The target is an MmcQ/YjbR family DNA-binding protein from Chromobacteriaceae. Its binding site is formed mostly by strands and neighboring loops, with aromatic and aliphatic side chains lying among charged ones.

Target sequence: MFHVKPDLADLEHCALALPGATLDVKWGDVRVASVDGRMFATFHREVVAYKVAPDDFLALSGLPGVRPAPYLARARWIAVSDCSALTMTDLKAGLATSWKLVVQKLPRARRAFYSRPSSEAEREGE

The starting design is a three-helix minibinder of 64 residues: SEAEWRRKFEDMARSFRESFADIMDPATIEAMVRISERVARRRSARAGYNALHSIILEALTRPQ

This is the structural model for those sequences.
Amino acid sequence: MFHVKPDLADLEHCALALPGATLDVKWGDVRVASVDGRMFATFHREVVAYKVAPDDFLALSGLPGVRPAPYLARARWIAVSDCSALTMTDLKAGLATSWKLVVQKLPRARRAFYSRPSSEAEREGE
Amino acid sequence: SEAEWRRKFEDMARSFRESFADIMDPATIEAMVRISERVARRRSARAGYNALHSIILEALTRPQ
Repeated sequence: MFHVKPDLADLEHCALALPGATLDVKWGDVRVASVDGRMFATFHREVVAYKVAPDDFLALSGLPGVRPAPYLARARWIAVSDCSALTMTDLKAGLATSWKLVVQKLPRARRAFYSRPSSEAEREGE
Repeated sequence: SEAEWRRKFEDMARSFRESFADIMDPATIEAMVRISERVARRRSARAGYNALHSIILEALTRPQ
């Protein structure tokens, strides 16, 4: 079985395309994607880590090349070092899901900043 | 210099607290910073920085 390393540059580009996403280098050498000051993905060497949905956490954590991020399991973060089971397409979808989960935990006023525009009839009532 | 490494260590500790505040238990965050601060005091600010850096990487990647 071949180990397939994630293309972190491609994933970083994908993450930066999400609304309000920023990318910073923190802690010397970790590239961190954040939205509204809250991180939703990290990229270091050949590992991408991000938040997953509660229903997916156990199943994803059991895949080859995927582990719960140590100390972050209660927040349901996984670390992916091999994309033989989760393809690059799956990882890009995972980044978008992580972004969404992080935005969903923001205070209501802040969430609206990242939401799709409502219909014109509802815009003024929000 | 020791002063430059002390500033780097303090900046990393602040960034760690801020970045992990909503995903890691606060007591665990403070314990990790405290352990790293002890290394900084006993050895050097650079050693404290390296200890905290290693701890952050362990939290984000699979165990070494």

All structures and binding effects described here are computed, and none has been measured.

In the starting model, target Trp27 is surrounded by binder Met12, Ser15, Ser19 and Phe20 from helix 1, and by His53, Ile56 and Leu60 from helix 3. Binder Phe20 and Ile23 cover target Met39 and Leu72, while binder Met32 and Ala59 meet target Tyr71. Each variant is built on and compared with the best design so far, called the template.

Q: What happens with S19W in helix 1 and M32V in helix 2?

A: The variant comes out behind in the prediction and is dropped. Binder Ser19 hydrogen-bonds to target Lys26 and touches Trp27. Tryptophan spreads across target Lys26, Trp27, Ser34, Gly37, Arg38 and Met39 but gives up that bond, while the shorter Val32 loses methionine's contact with target Tyr71. Either loss could outweigh the added contacts, which also include binder Met24 with target Tyr71 and binder Asp25 with target Arg74.

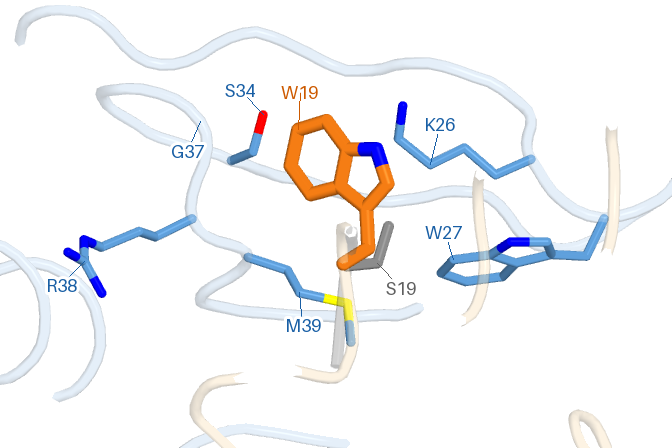
S19W is shown with the old side chain in gray, the new one in orange, and target residues including Lys26, Trp27 and Met39 in blue. The close-ups each come from a single predicted structure, whose polar contacts are dashed; some don't hold up in repeat predictions, and the text doesn't count them.

Q: How do R42E in helix 2 and S44G in the following loop fare?

A: The pair is computed to be favorable, and this variant becomes the template. Neither position has a lasting target contact before or after, although binder Asp25 gains a salt bridge to target Arg74. Glycine may ease the turn between helices, or glutamate may relieve repulsion in an arginine-rich stretch, but their contributions cannot be separated.

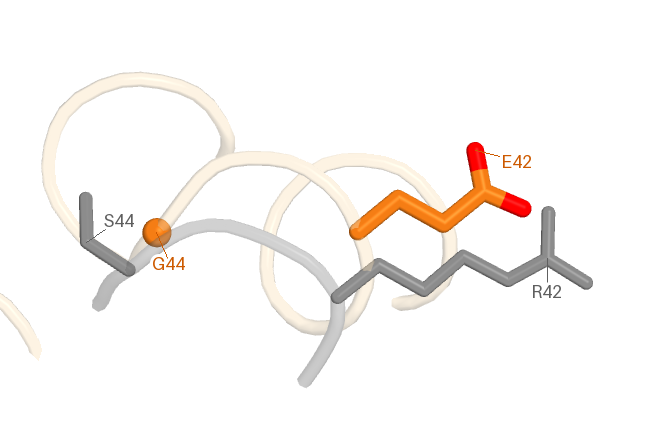
R42E and S44G are shown, with no target residue near enough to draw.

Q: What is the effect of K8R in helix 1 together with M32I in helix 2?

A: This variant is expected to be a weaker binder, so the template stays. Position 8 remains off the interface, while Ile32 loses the contact with target Tyr71. Both variants with a beta-branched residue at 32 have fallen behind, suggesting that methionine's flexible reach matters, though each carries a second substitution.

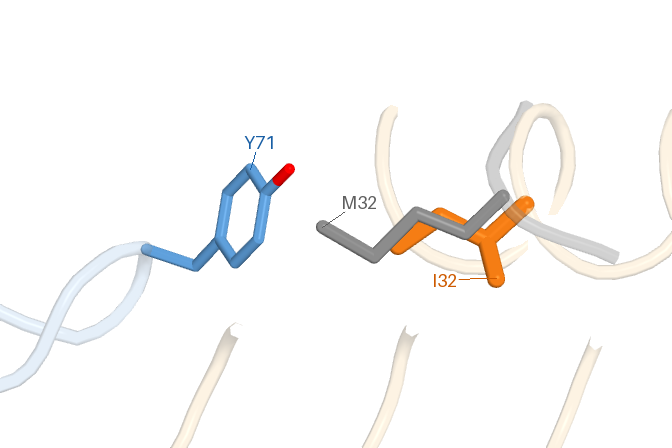
M32I is shown beside target Tyr71.

Q: What does H53Q in helix 3 do on its own?

A: It is predicted to be tolerated, with no clear gain, and is not kept. In this template, binder His53 hydrogen-bonds to target Asp29. Glutamine instead bonds to the backbone of target Trp27 and rests against that residue, and the salt bridge from binder Asp25 to target Arg74 disappears. One polar contact seems to stand in for another.

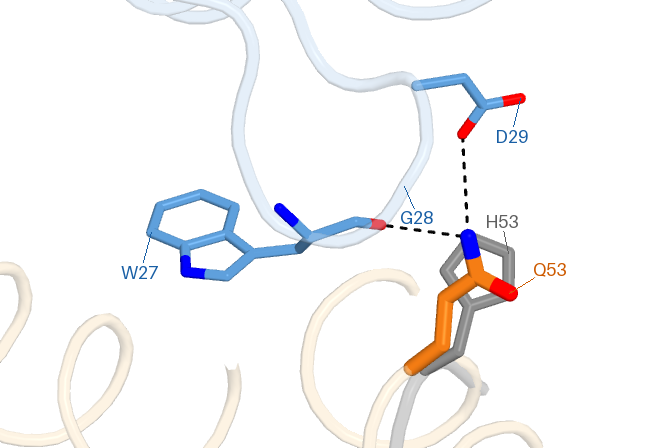
H53Q is shown with target Trp27, Gly28 and Asp29.

Q: How does T61G, in the loop after helix 3, compare with the template?

A: It comes out far ahead in the prediction and becomes the new template. Binder Thr61 leans on target Val47, whereas glycine only grazes Val47, Arg67, Pro70 and Ala79. Binder Ala59 also loses its contact with target Tyr71, so added packing does not explain the gain. Having no side chain, glycine may let the tail lie closer or adopt a backbone shape that threonine resists.

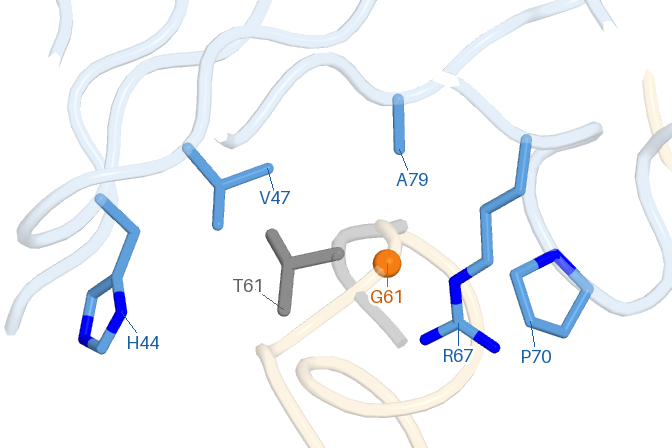
T61G is shown among target His44, Val47, Arg67, Pro70 and Ala79.

Q: What follows from combining F16L in helix 1 with E58Q in helix 3?

A: The combination is predicted to be very damaging and is discarded. Position 16 only brushes target Trp27 with either side chain. Binder Glu58 lightly meets target Arg67, Pro70 and Tyr71, of which glutamine retains Pro70. New contacts even form elsewhere, with target Tyr71 and Val30, so the interface changes explain little. Phe16 may support the binder's own core, or the charge at 58 may matter.

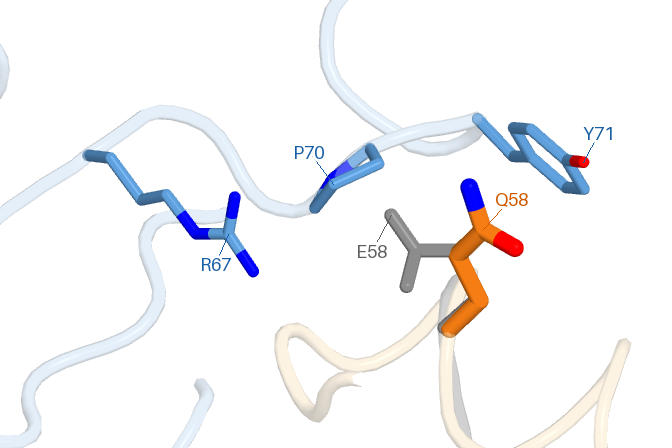
E58Q is shown near target Arg67, Pro70 and Tyr71.

Q: What if helix 1 takes both M12V and F20Y?

A: The result is computed to be strongly unfavorable, and the template stands. Binder Met12 and Phe20 both lie against target Trp27, with Phe20 also reaching Met39 and Leu72. The variant cannot be placed reliably on the target, so its contacts are unknown. Valine is shorter and less suited to a helix than methionine, and tyrosine brings a hydroxyl to a nonpolar patch. Either could contribute.

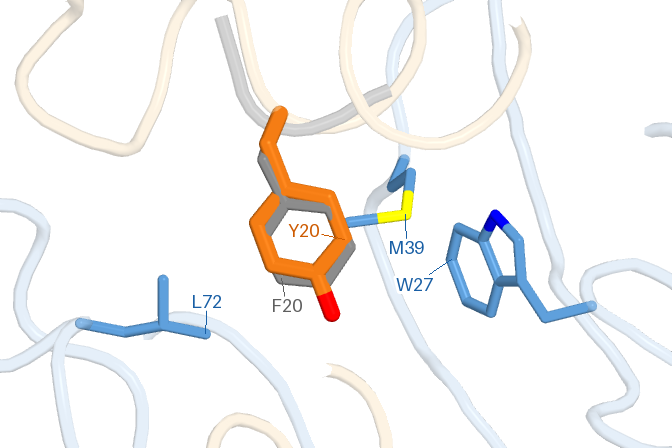
F20Y is shown with target Trp27, Met39 and Leu72.

Q: Where does R43E, at the end of helix 2, leave the design?

A: It comes out about level in the prediction and is not adopted. Neither arginine nor glutamate engages the target steadily here, which is probably why even a charge reversal makes so little difference.

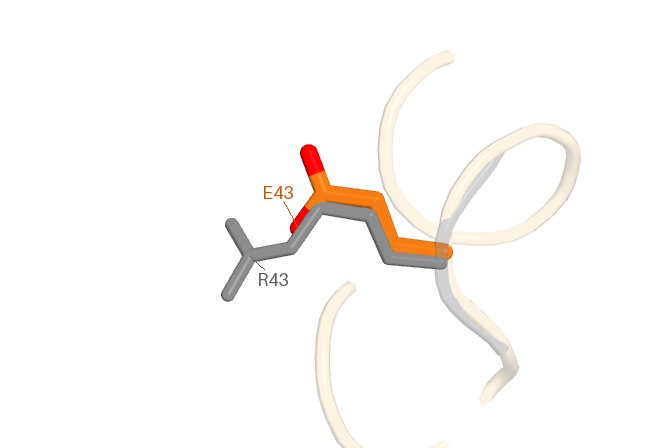
R43E is shown, with no target residue within drawing range.

Q: How does the design respond to E58Q in helix 3 and R62E in the tail?

A: The pair is predicted to be tolerated, and the template is unchanged. Binder Gln58 skims target Pro70 and Tyr71. Glu62 preserves the backbone hydrogen bond to target Arg67, adds a hydrogen bond to His44 and lies against His44 and Val47, without net benefit. E58Q passing here points toward F16L as the earlier liability, unless R62E is masking a cost.

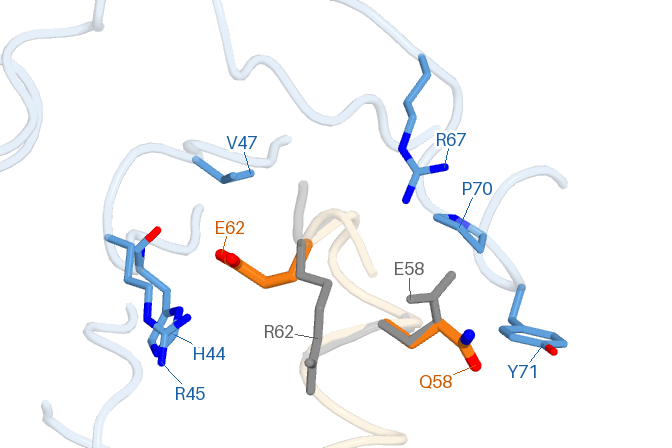
R62E and E58Q are shown with target residues including His44, Val47, Arg67 and Tyr71.

Q: What comes of G61E in the tail?

A: A weaker binder is expected, so Gly61 stays. Glutamate replaces glycine's light touches with a hydrogen bond to target His44 and firmer contact with Val47. Binder Ala59 regains target Tyr71, while binder His53 loses the bond it makes to the target Trp27 backbone in this template. Threonine and glutamate both contact Val47 and both trail glycine, suggesting that small size or backbone freedom counts for more here.

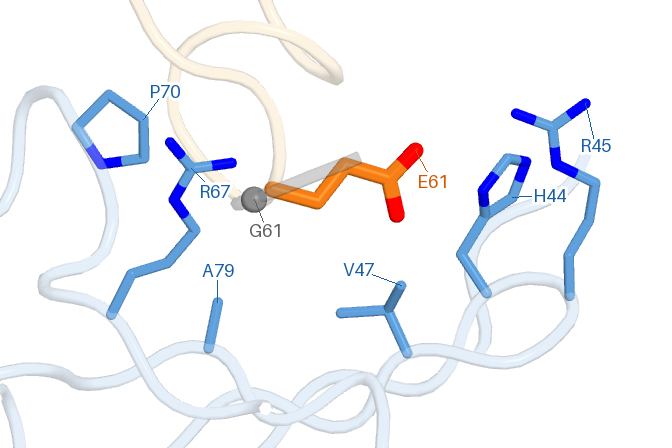
G61E is shown with target residues including His44, Val47 and Arg67.

Q: What is the outcome of I56E in helix 3 with Q64R at the C-terminus?

A: The variant falls far behind in the prediction and is set aside. Binder Ile56 offers target Trp27 a nonpolar surface. Glutamate still touches Trp27 and hydrogen-bonds to it, while Arg64 trades glutamine's faint contact with target Arg67 for a bond to Ser81. A plausible cause is the cost of stripping water from a carboxylate at 56, although neither substitution is tested alone.

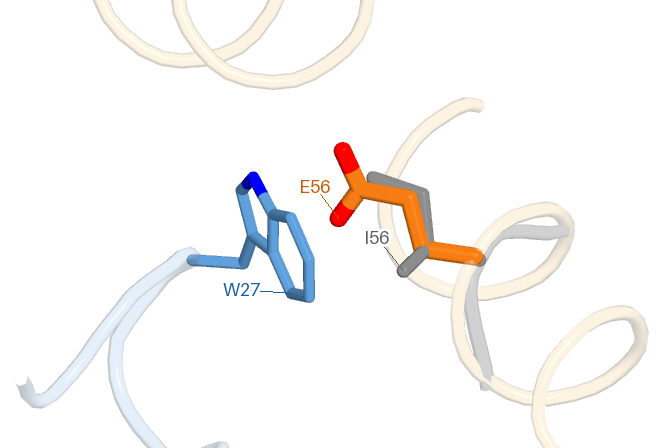
I56E is shown beside target Trp27.

Q: How do R7K in helix 1 and H53R in helix 3 compare with the template?

A: Together they are computed to be neutral and are not carried forward. Position 7 has no persistent target contact either way. Like histidine, Arg53 hydrogen-bonds to the target Trp27 backbone, and it turns the hydrogen bond with Asp29 into a salt bridge. As with glutamine, the position seems to accept a different hydrogen-bond donor, with no evident reward for the charge.

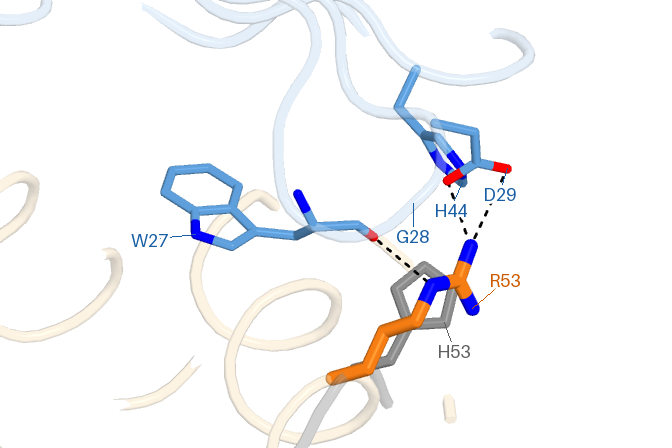
H53R is shown with target Trp27, Gly28, Asp29 and His44.

Q: What about R17K and S19D, both in helix 1?

A: Predicted binding is about the same, and the template remains. Position 17 stays clear of the target. Asp19 keeps serine's contacts with target Trp27 and Met39, forms a salt bridge to Lys26 in place of a hydrogen bond, and hydrogen-bonds to Trp27. Binder His53 loses its bond to the target Trp27 backbone, so gains and losses might cancel.

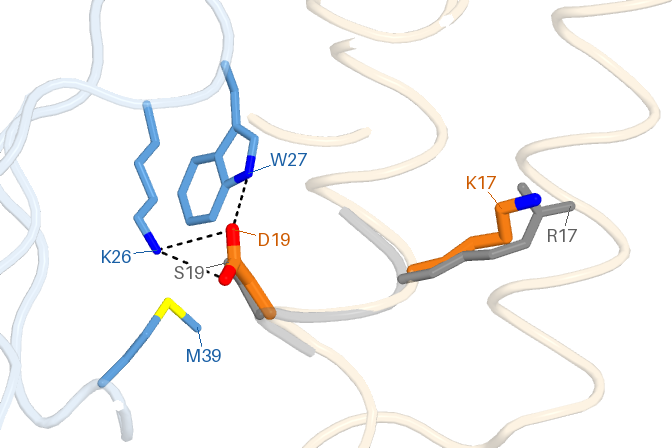
S19D and R17K are shown with target Lys26, Trp27 and Met39.

Q: What does S19D do by itself?

A: It is predicted to be tolerated, again without displacing the template. Asp19 makes the same salt bridge to target Lys26 and hydrogen bond to Trp27, this time with nothing lost elsewhere. The lost His53 bond is therefore unlikely to have hidden a benefit. The new interactions may simply repay the cost of partly burying aspartate.

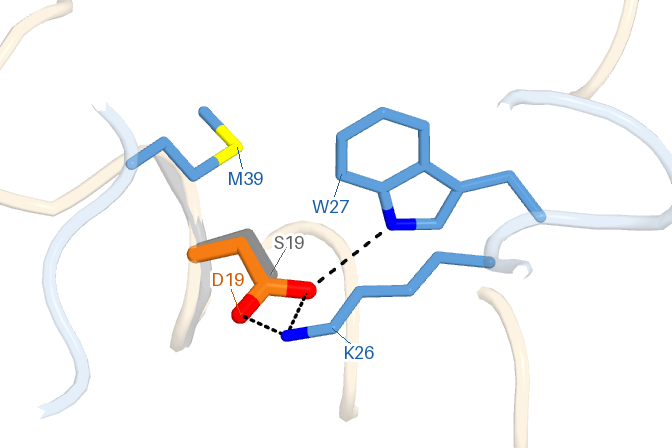
S19D alone is shown with target Lys26, Trp27 and Met39.

Q: How does the single substitution F16I in helix 1 turn out?

A: It is computed to be unfavorable, and Phe16 is retained. Isoleucine meets target Trp27 more fully than phenylalanine does. Binder Met24 and Ala59 also gain contact with target Tyr71, and binder Pro63 with target Ser81, so the contacts do not explain the decline. Alongside the leucine variant, this suggests that the aromatic ring helps hold the binder's helices in position.

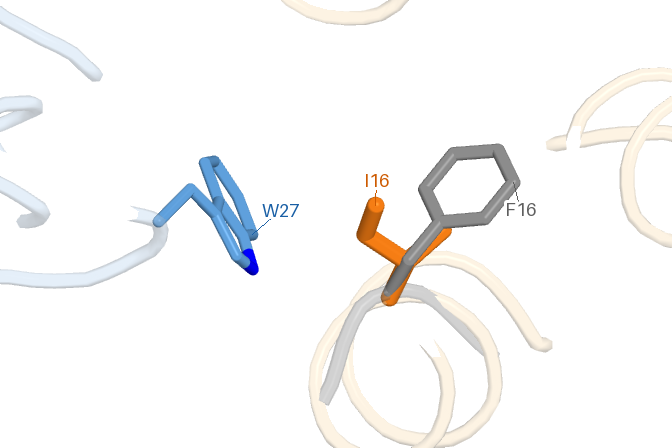
F16I is shown next to target Trp27.

Q: What results from I55F in helix 3 and R62V in the tail?

A: The pair is predicted to be advantageous, and the variant becomes the template. Position 55 makes no regular target contact with either residue. Val62 gives up the backbone hydrogen bond to target Arg67 and settles against His44 and Val47, while binder Glu58 gains a hydrogen bond to target Tyr71. Removing a positive charge near Arg67 may help, but the R62E variant also does that, touches the same residues and gains nothing. Valine's nonpolar character or internal packing by Phe55 could make the difference.

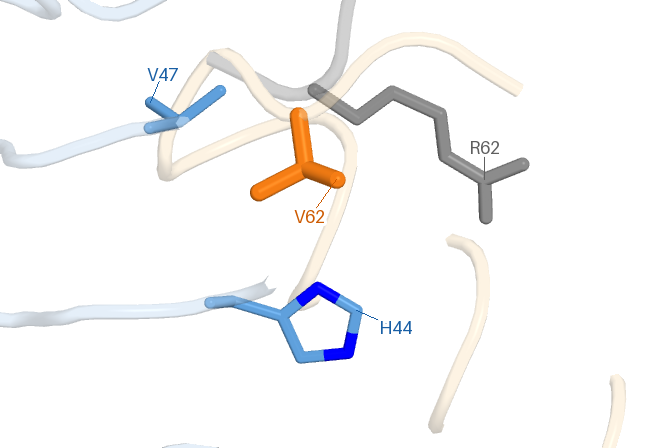
R62V is shown with target His44 and Val47.

Q: What happens when F20Y is made alone in helix 1?

A: The variant is expected to be a weaker binder, so Phe20 stays. Tyrosine contacts the same target residues, Trp27, Met39 and Leu72, and binder His53 gains packing against Trp27. With the ring's partners preserved, the likely cost is a polar hydroxyl in hydrophobic surroundings. The steeper drop when it was paired with M12V hints that Met12 matters too, although the templates differ.

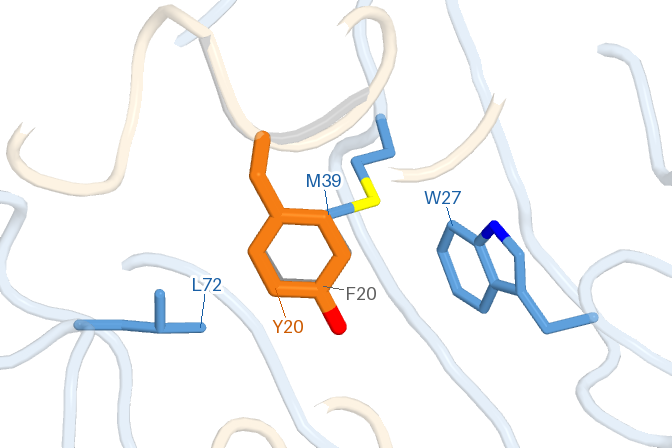
F20Y is shown amid target Trp27, Met39 and Leu72.

Q: How does D22L fare in the loop after helix 1?

A: The prediction puts it level with the template, which is kept. Binder Asp22 forms a salt bridge with target Arg38, and leucine lies against that arginine instead. Arginine has a hydrocarbon stem as well as a charged tip, so nonpolar contact may compensate for the lost ion pair.

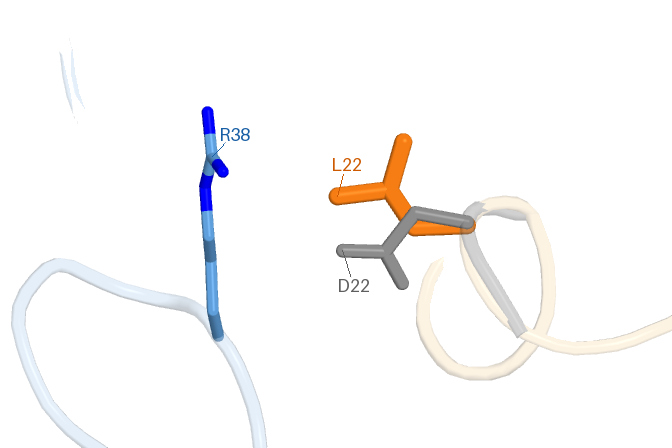
D22L is shown beside target Arg38.

Q: What is the effect of S15V in helix 1?

A: It is computed to be neutral and is not taken up. Serine's hydrogen bond to target Trp27 gives way to valine's nonpolar contact with Lys26 and Trp27, and binder His53 also comes to rest against Trp27. The exchange appears roughly even.

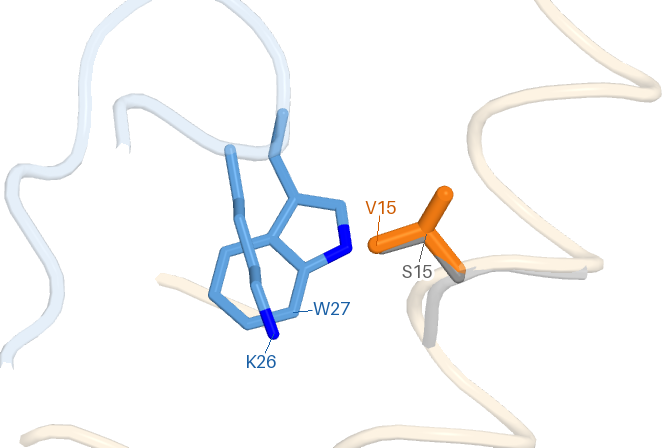
S15V is shown with target Lys26 and Trp27.

The best design overall carries R42E, S44G, I55F, T61G and R62V: SEAEWRRKFEDMARSFRESFADIMDPATIEAMVRISERVARERGARAGYNALHSFILEALGVPQ

It comes out far ahead of the starting design in the prediction, and its interface is modelled with confidence.

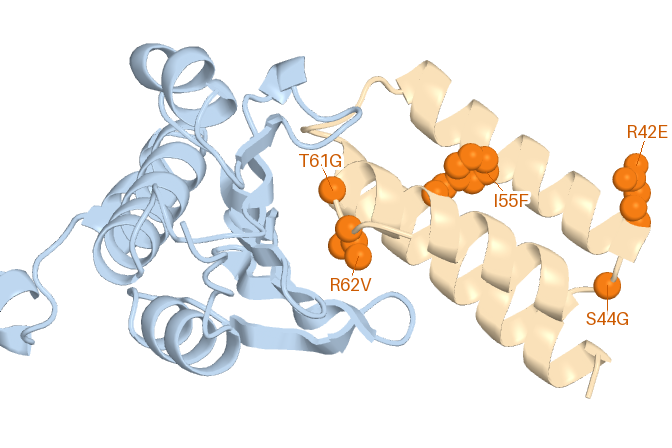
The whole final complex is shown with the target in pale blue, the binder in pale orange, and side chains that differ from the start as orange spheres.

The predictions favor a binder that surrounds target Trp27 with mostly nonpolar side chains, notably Met12, Phe20 and Ile56, and covers target Met39 and Leu72 with Phe20 and Ile23. Target Tyr71 is met by binder Met24, Thr28, Met32, Glu58 and Ala59, with the long methionine apparently preferred at 32. Binder Phe16 is favored despite its slight target contact. In the tail, the clearest preference is for Gly61, whose backbone hydrogen-bonds to target Arg67 in the final model. Binder Val62, against target His44 and Val47, is favored in combination with Phe55, as is the pair Glu42 and Gly44 away from the interface.

Binder positions 15, 19, 22 and 53 are more permissive: serine or valine serves at 15, serine or aspartate at 19, aspartate or leucine at 22, and several hydrogen-bond donors at 53. The predictions argue against a hydroxyl on the ring at 20, a smaller aliphatic residue at 16, and threonine or glutamate at 61. With less certainty, because the substitutions come in pairs, they also argue against a charge at 56, a bulky residue at 19, and beta-branched residues at 12 or 32.